# Reading a minibinder interface on a Hymenobacter cyclic nucleotide-binding protein

The starting design is a 90-residue minibinder that rests its second helix and the adjoining β-sheet against a mostly helical face of the target, a cyclic nucleotide-binding domain-containing protein from Hymenobacter. All structures here are predictions, and every verdict on binding comes from scoring them rather than from experiment.

Target sequence: MSHHAAPATIPYLERIAVLQRTALFAATPANVLGAIVPIMKEVAFRAGEAIFEKGDLGASLFIVHSGEVVIFNGAQHLATFRAGNFFGELALLDAEPRSAAAVARGPVVALRLDQDDFYDVMEERGEVLRNVLRVLCQRLRRQNETTAAAPLAAIDN

Starting binder sequence: DDDDFGEEFFDAFLEASANGNKIRASFDDNNDLSIVWSFKGKTYRLTFSAKDDDEVRFKRLTGAPFVAKISLRELLKALAKYLKFIEALQ

Binder helix 2 lays L72, L76, L79 and L83 along a hydrophobic surface that includes the target's Y119, M122, L129, L133, L136 and L140. Around the rim, binder R73 pairs with target D116, K84 with target D94 and E96, and E87 with target R139. Binder strand 1 runs beside the target's R134, C137 and R141. Each round makes its substitutions in the running best, initially this design.

## Round 1: A25K

The A25K variant shows a loss of predicted affinity. Binder A25, on strand 1, sits against target C137 and makes a backbone hydrogen bond to target R141. With lysine there, the complex cannot be placed reliably. A long, positive side chain probably fits poorly so close to the target helix and its arginine, and the change is dropped.

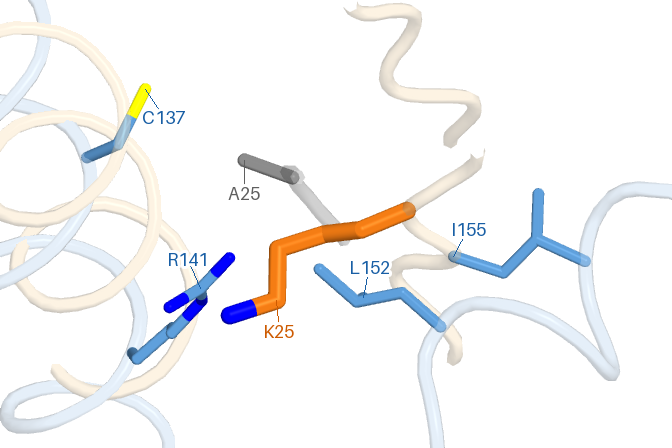
A25K overlaid on the earlier design's pose near target C137 and R141, with the old side chain gray, the new one orange and target residues blue. The close-ups each come from a single predicted structure, whose polar contacts are dashed; the description keeps to bonds found in a majority of the models.

## Round 2: L76R

L76R in the binder is expected to lower affinity sharply. The leucine lies on helix 2 against the target's Y119, M122 and L133, and the arginine variant has no trustworthy binding mode. Arginine would push a larger, charged group into a greasy site that seems well matched to leucine, so L76 stays.

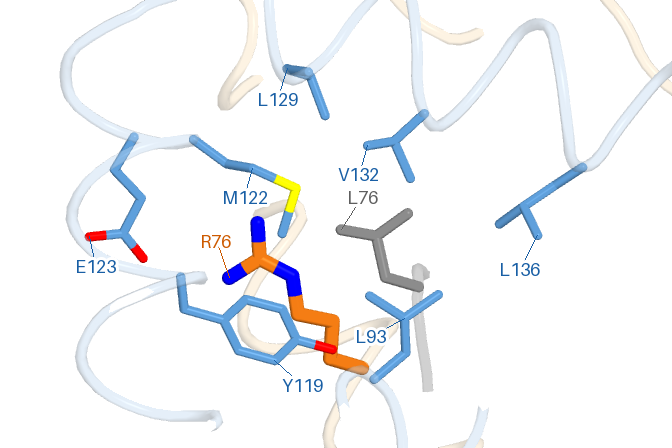
L76R overlaid on the earlier design's pose, among target residues including Y119, M122 and L129.

## Round 3: L79I

Relative to the running best, L79I leaves the modelled association about the same. The isoleucine, on helix 2, keeps the contact with target L136 and adds target L140. Meanwhile binder L76 trades target L133 for L93, and binder L83 slips off target L136. The hydrophobic packing appears merely redistributed, and the substitution is not kept.

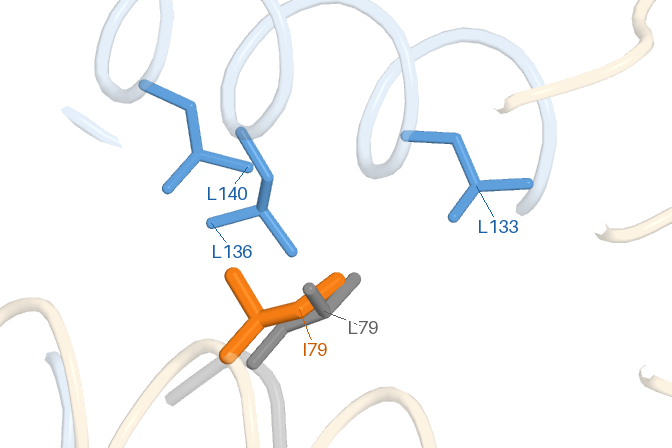
L79I beside target L133, L136 and L140.

## Round 4: R24M, L76I and L83S

With R24M, L76I and L83S, the predicted interaction is undermined, and no dependable pose emerges. Binder R24 had touched target L152, while L83 had covered target L136, R139 and L140. Serine would remove much of that cover, and isoleucine would reshape the packing at 76. Either could matter, but the effects cannot be separated, and all are discarded.

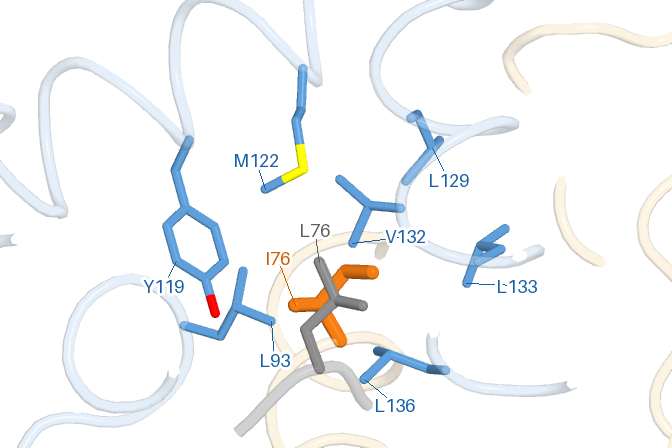
L76I among target residues including Y119, M122 and L133.

## Round 5: N31D, V36S and K84R

The variant with N31D, V36S and K84R gains predicted affinity. On binder strand 2, N31 only grazed the target's R130 and R134, whereas aspartate forms salt bridges with both. R84, on helix 2, preserves lysine's salt bridges to target D94 and E96 and its hydrogen bond to the D94 backbone, and adds one to the backbone of target L90. Binder position 36 makes no lasting contact either way.

Better charge pairing and arginine's extra hydrogen-bond donors are plausible explanations, though no substitution is tested alone. Together they become the running best.

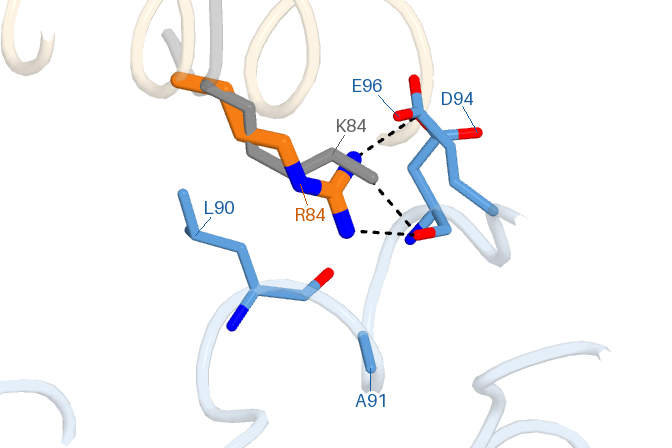
K84R beside target L90, D94 and E96.

## Round 6: T43I

T43I is expected to leave affinity essentially intact. Neither side chain at this strand 3 position holds a contact with the target. Binder R84 loses its salt bridge to target E96 at no evident cost, and the running best keeps its threonine.

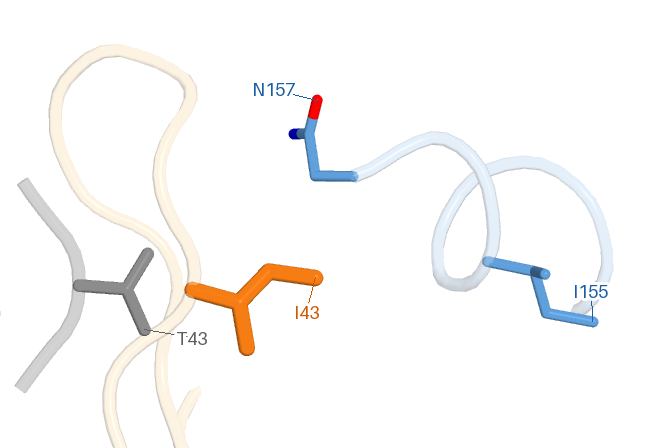
T43I with target I155 and N157.

## Round 7: K22E, A25I and D31E

Against the running best, K22E, A25I and D31E weaken the computed association. Binder loop residue 22 gives up its faint contact with the target's N144, T147 and A148. I25 touches target C137 as well as L140, which alanine already reached. E31 keeps the salt bridge to target R130 but not to R134, and binder R84 lets go of target E96.

Bulk at 25 or the lost charge pairs may outweigh some added packing along helix 2. The set is left behind.

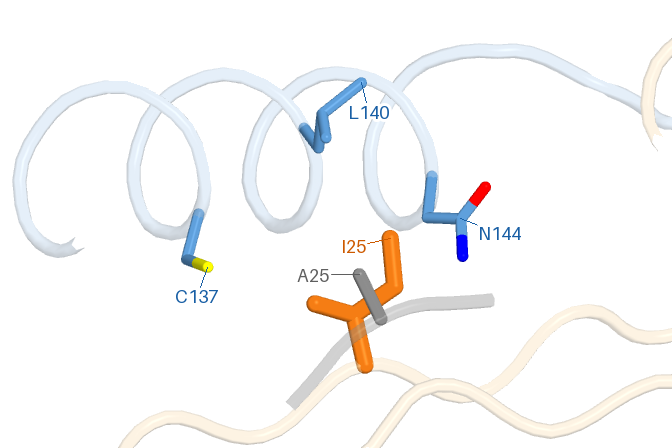
A25I beside target C137, L140 and N144.

## Round 8: A25Y, L61V and R73K

Under A25Y, L61V and R73K, the modelled interaction is badly undermined, leaving no credible pose. Tyrosine puts a large ring where alanine met target L140. Lysine keeps the charge of binder R73 but may not reproduce its hold on target D116 and Y119, while binder loop residue L61 had no stable contact to lose. Crowding at 25 would fit the earlier rounds, though it is not isolated here. None is retained.

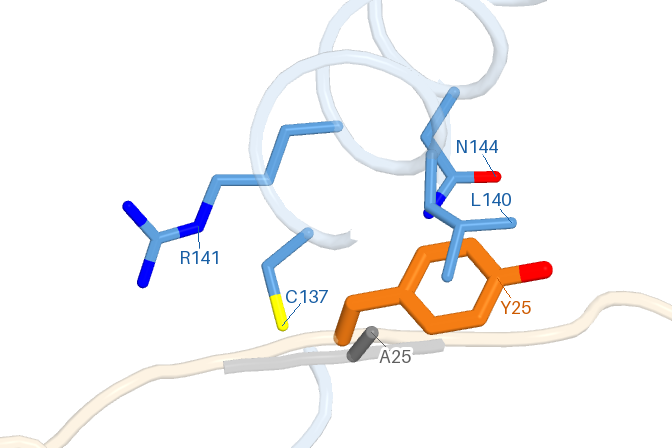
A25Y overlaid on the earlier design's pose, near target C137, L140 and R141.

## Round 9: F27Y, L72F and K81Y

The F27Y, L72F and K81Y variant loses predicted affinity. On strand 1, Y27 gains a hydrogen bond to target Q138 but leaves target L133. On helix 2, F72 spreads beyond target L129 onto Y119, M122 and E123, while Y81 forfeits lysine's salt bridge to target E96. The new contacts may not repay those losses, a reminder that touching more of the target need not help. The running best stands.

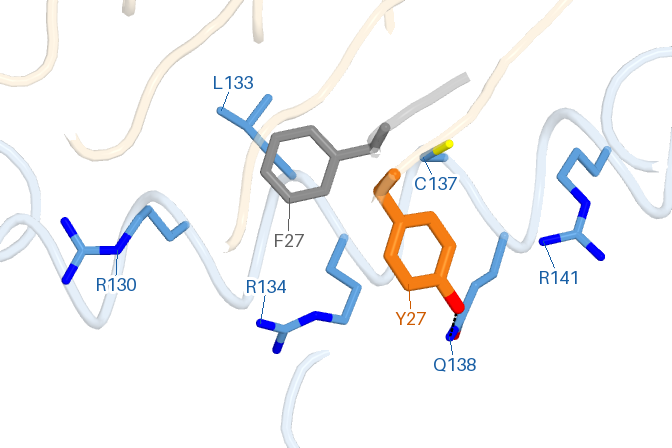
F27Y among target residues including L133, R134 and Q138.

## Round 10: R24Y

R24Y in the binder is expected to raise affinity. Both side chains only brush target N144, so direct packing does not explain the gain. Next door, binder A25 recovers its backbone hydrogen bond to target R141, although binder D31 loses its bridge to target R134. Tyrosine favors β-structure and removes a positive charge facing an arginine-rich helix, which may help seat strand 1. It joins the running best.

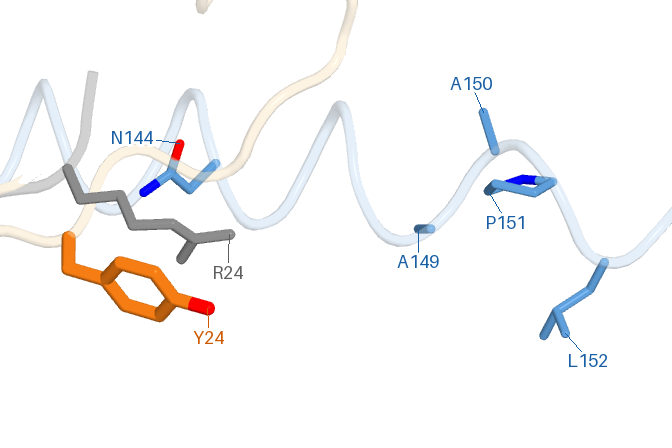
R24Y near target N144, P151 and L152.

## Round 11: T43I

Relative to the running best, which now carries Y24, T43I greatly weakens the predicted association. The threonine has no regular partner, whereas isoleucine touches I155 in the target's tail. That contact hardly accounts for the drop, and the change is set aside. Since the same substitution was neutral in round 6, its effect may depend on the background.

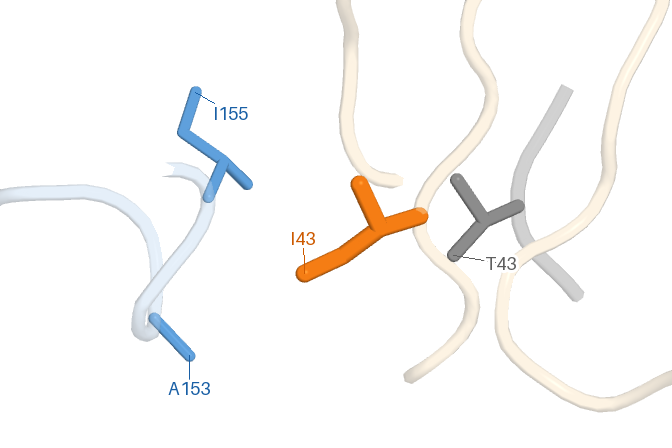
T43I with target A153 and I155.

## Round 12: R73I, L76F and Y82S

With R73I, L76F and Y82S, the computed interaction is severely undermined, and the binder finds no convincing placement. All lie on helix 2. Isoleucine cannot make the salt bridge to target D116, phenylalanine enlarges the residue facing target L93, Y119 and M122, and serine removes the ring that covered target L140. Any of these could contribute, and none goes forward.

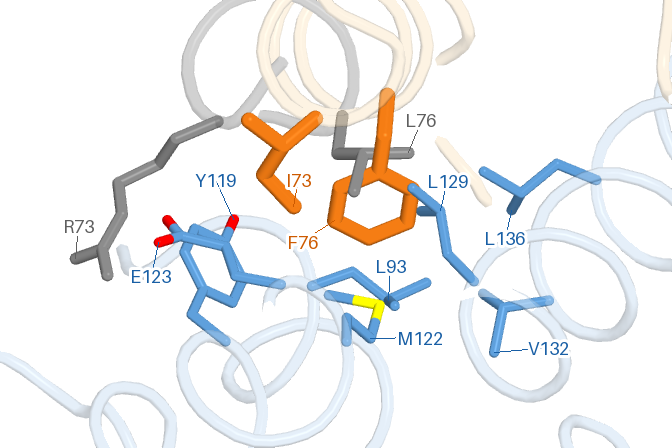
L76F and R73I, with target residues including L93, Y119 and M122.

## Round 13: F13V, K81R and E87R

The variant with F13V, K81R and E87R suffers a large loss of predicted affinity. Binder F13, on helix 1, loses a marginal contact with target L140, and position 81 remains only loosely engaged with target D94. The clearest change is at binder 87, where a salt bridge to target R139 gives way to neighboring positive charges. Repulsion is the likeliest cause, though untested alone, and the set is dropped.

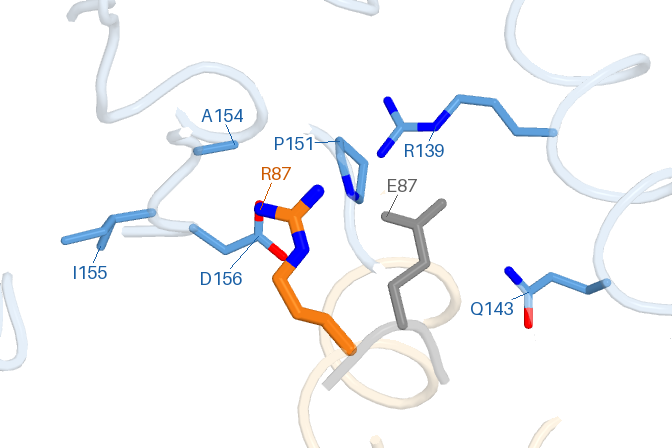
E87R near target R139 and Q143.

## Round 14: L76Y

L76Y is expected to lower affinity substantially. Tyrosine leaves target Y119, reaches target L129, V132, L133 and L136, and hydrogen-bonds to the L129 backbone. Elsewhere, binder A25 loses its bond to target R141, and binder F27 comes off target R130 and L133. The larger side chain seems to be accommodated at the expense of strand 1, so leucine remains.

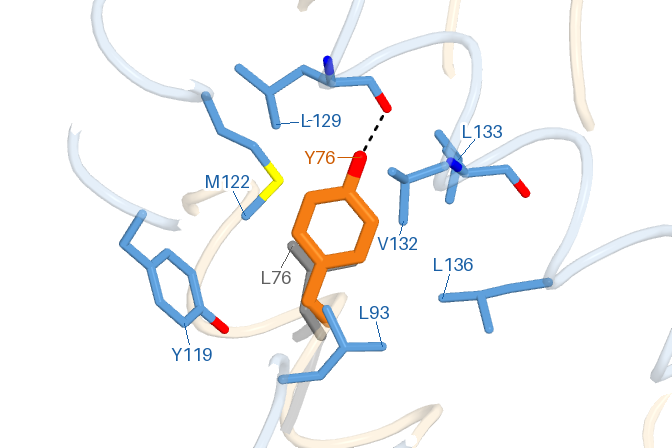
L76Y among target residues including M122, L129 and L133.

## Round 15: A25G

Relative to the running best, A25G strengthens the modelled association. Glycine only skims target C137 and L140, and the backbone bond to target R141 disappears. Its neighbors engage instead: binder I23 settles on target L140 and Y24 on target N144, while binder K81 pairs with target D94. Removing the methyl group may let strand 1 sit more snugly, consistent with the poorer showing of every variant with a larger residue here. The glycine is kept.

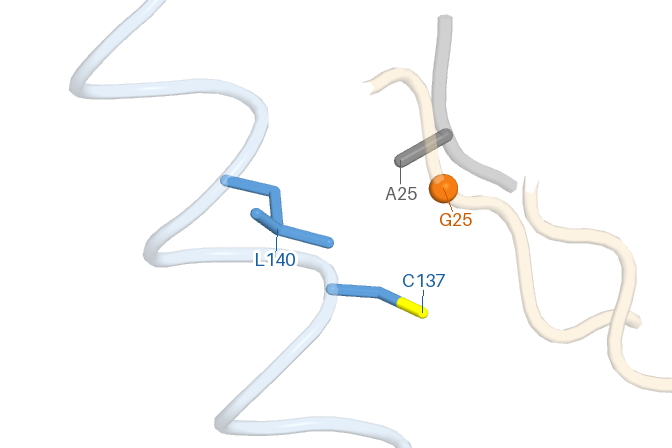
A25G beside target C137 and L140.

## The resulting design

The best design overall carries R24Y, A25G, N31D, V36S and K84R. It is predicted to bind far better than the start, with a confidently modelled interface.

Final binder sequence: DDDDFGEEFFDAFLEASANGNKIYGSFDDNDDLSISWSFKGKTYRLTFSAKDDDEVRFKRLTGAPFVAKISLRELLKALAKYLRFIEALQ

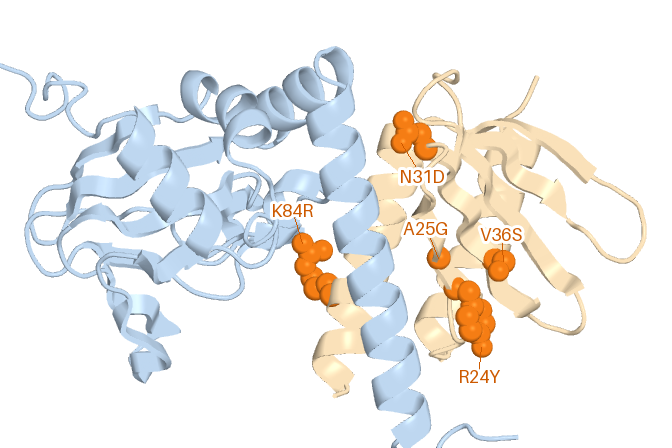
The whole final complex, with the target pale blue, the binder pale orange and side chains that differ from the start as orange spheres.

## What this target wants

The predictions favor a hydrophobic center, with binder F27, F48, L72, L76, Y82 and L83 covering the target surface from Y119 and M122 through L129 and L133 to L140. Leucine looks best at 76, since every variant replacing it fares worse, while 79 tolerates isoleucine.

At the rim, they favor complementary charge: binder R73 against target D116, K81 and R84 against target D94 and E96, D31 against target R130, and E87 against target R139. On strand 1, they prefer tyrosine at 24 and glycine at 25.

The changes to avoid are bulk at binder 25, a charged or aromatic residue at 76, isoleucine at 43 alongside Y24, and probably a positive charge at 87.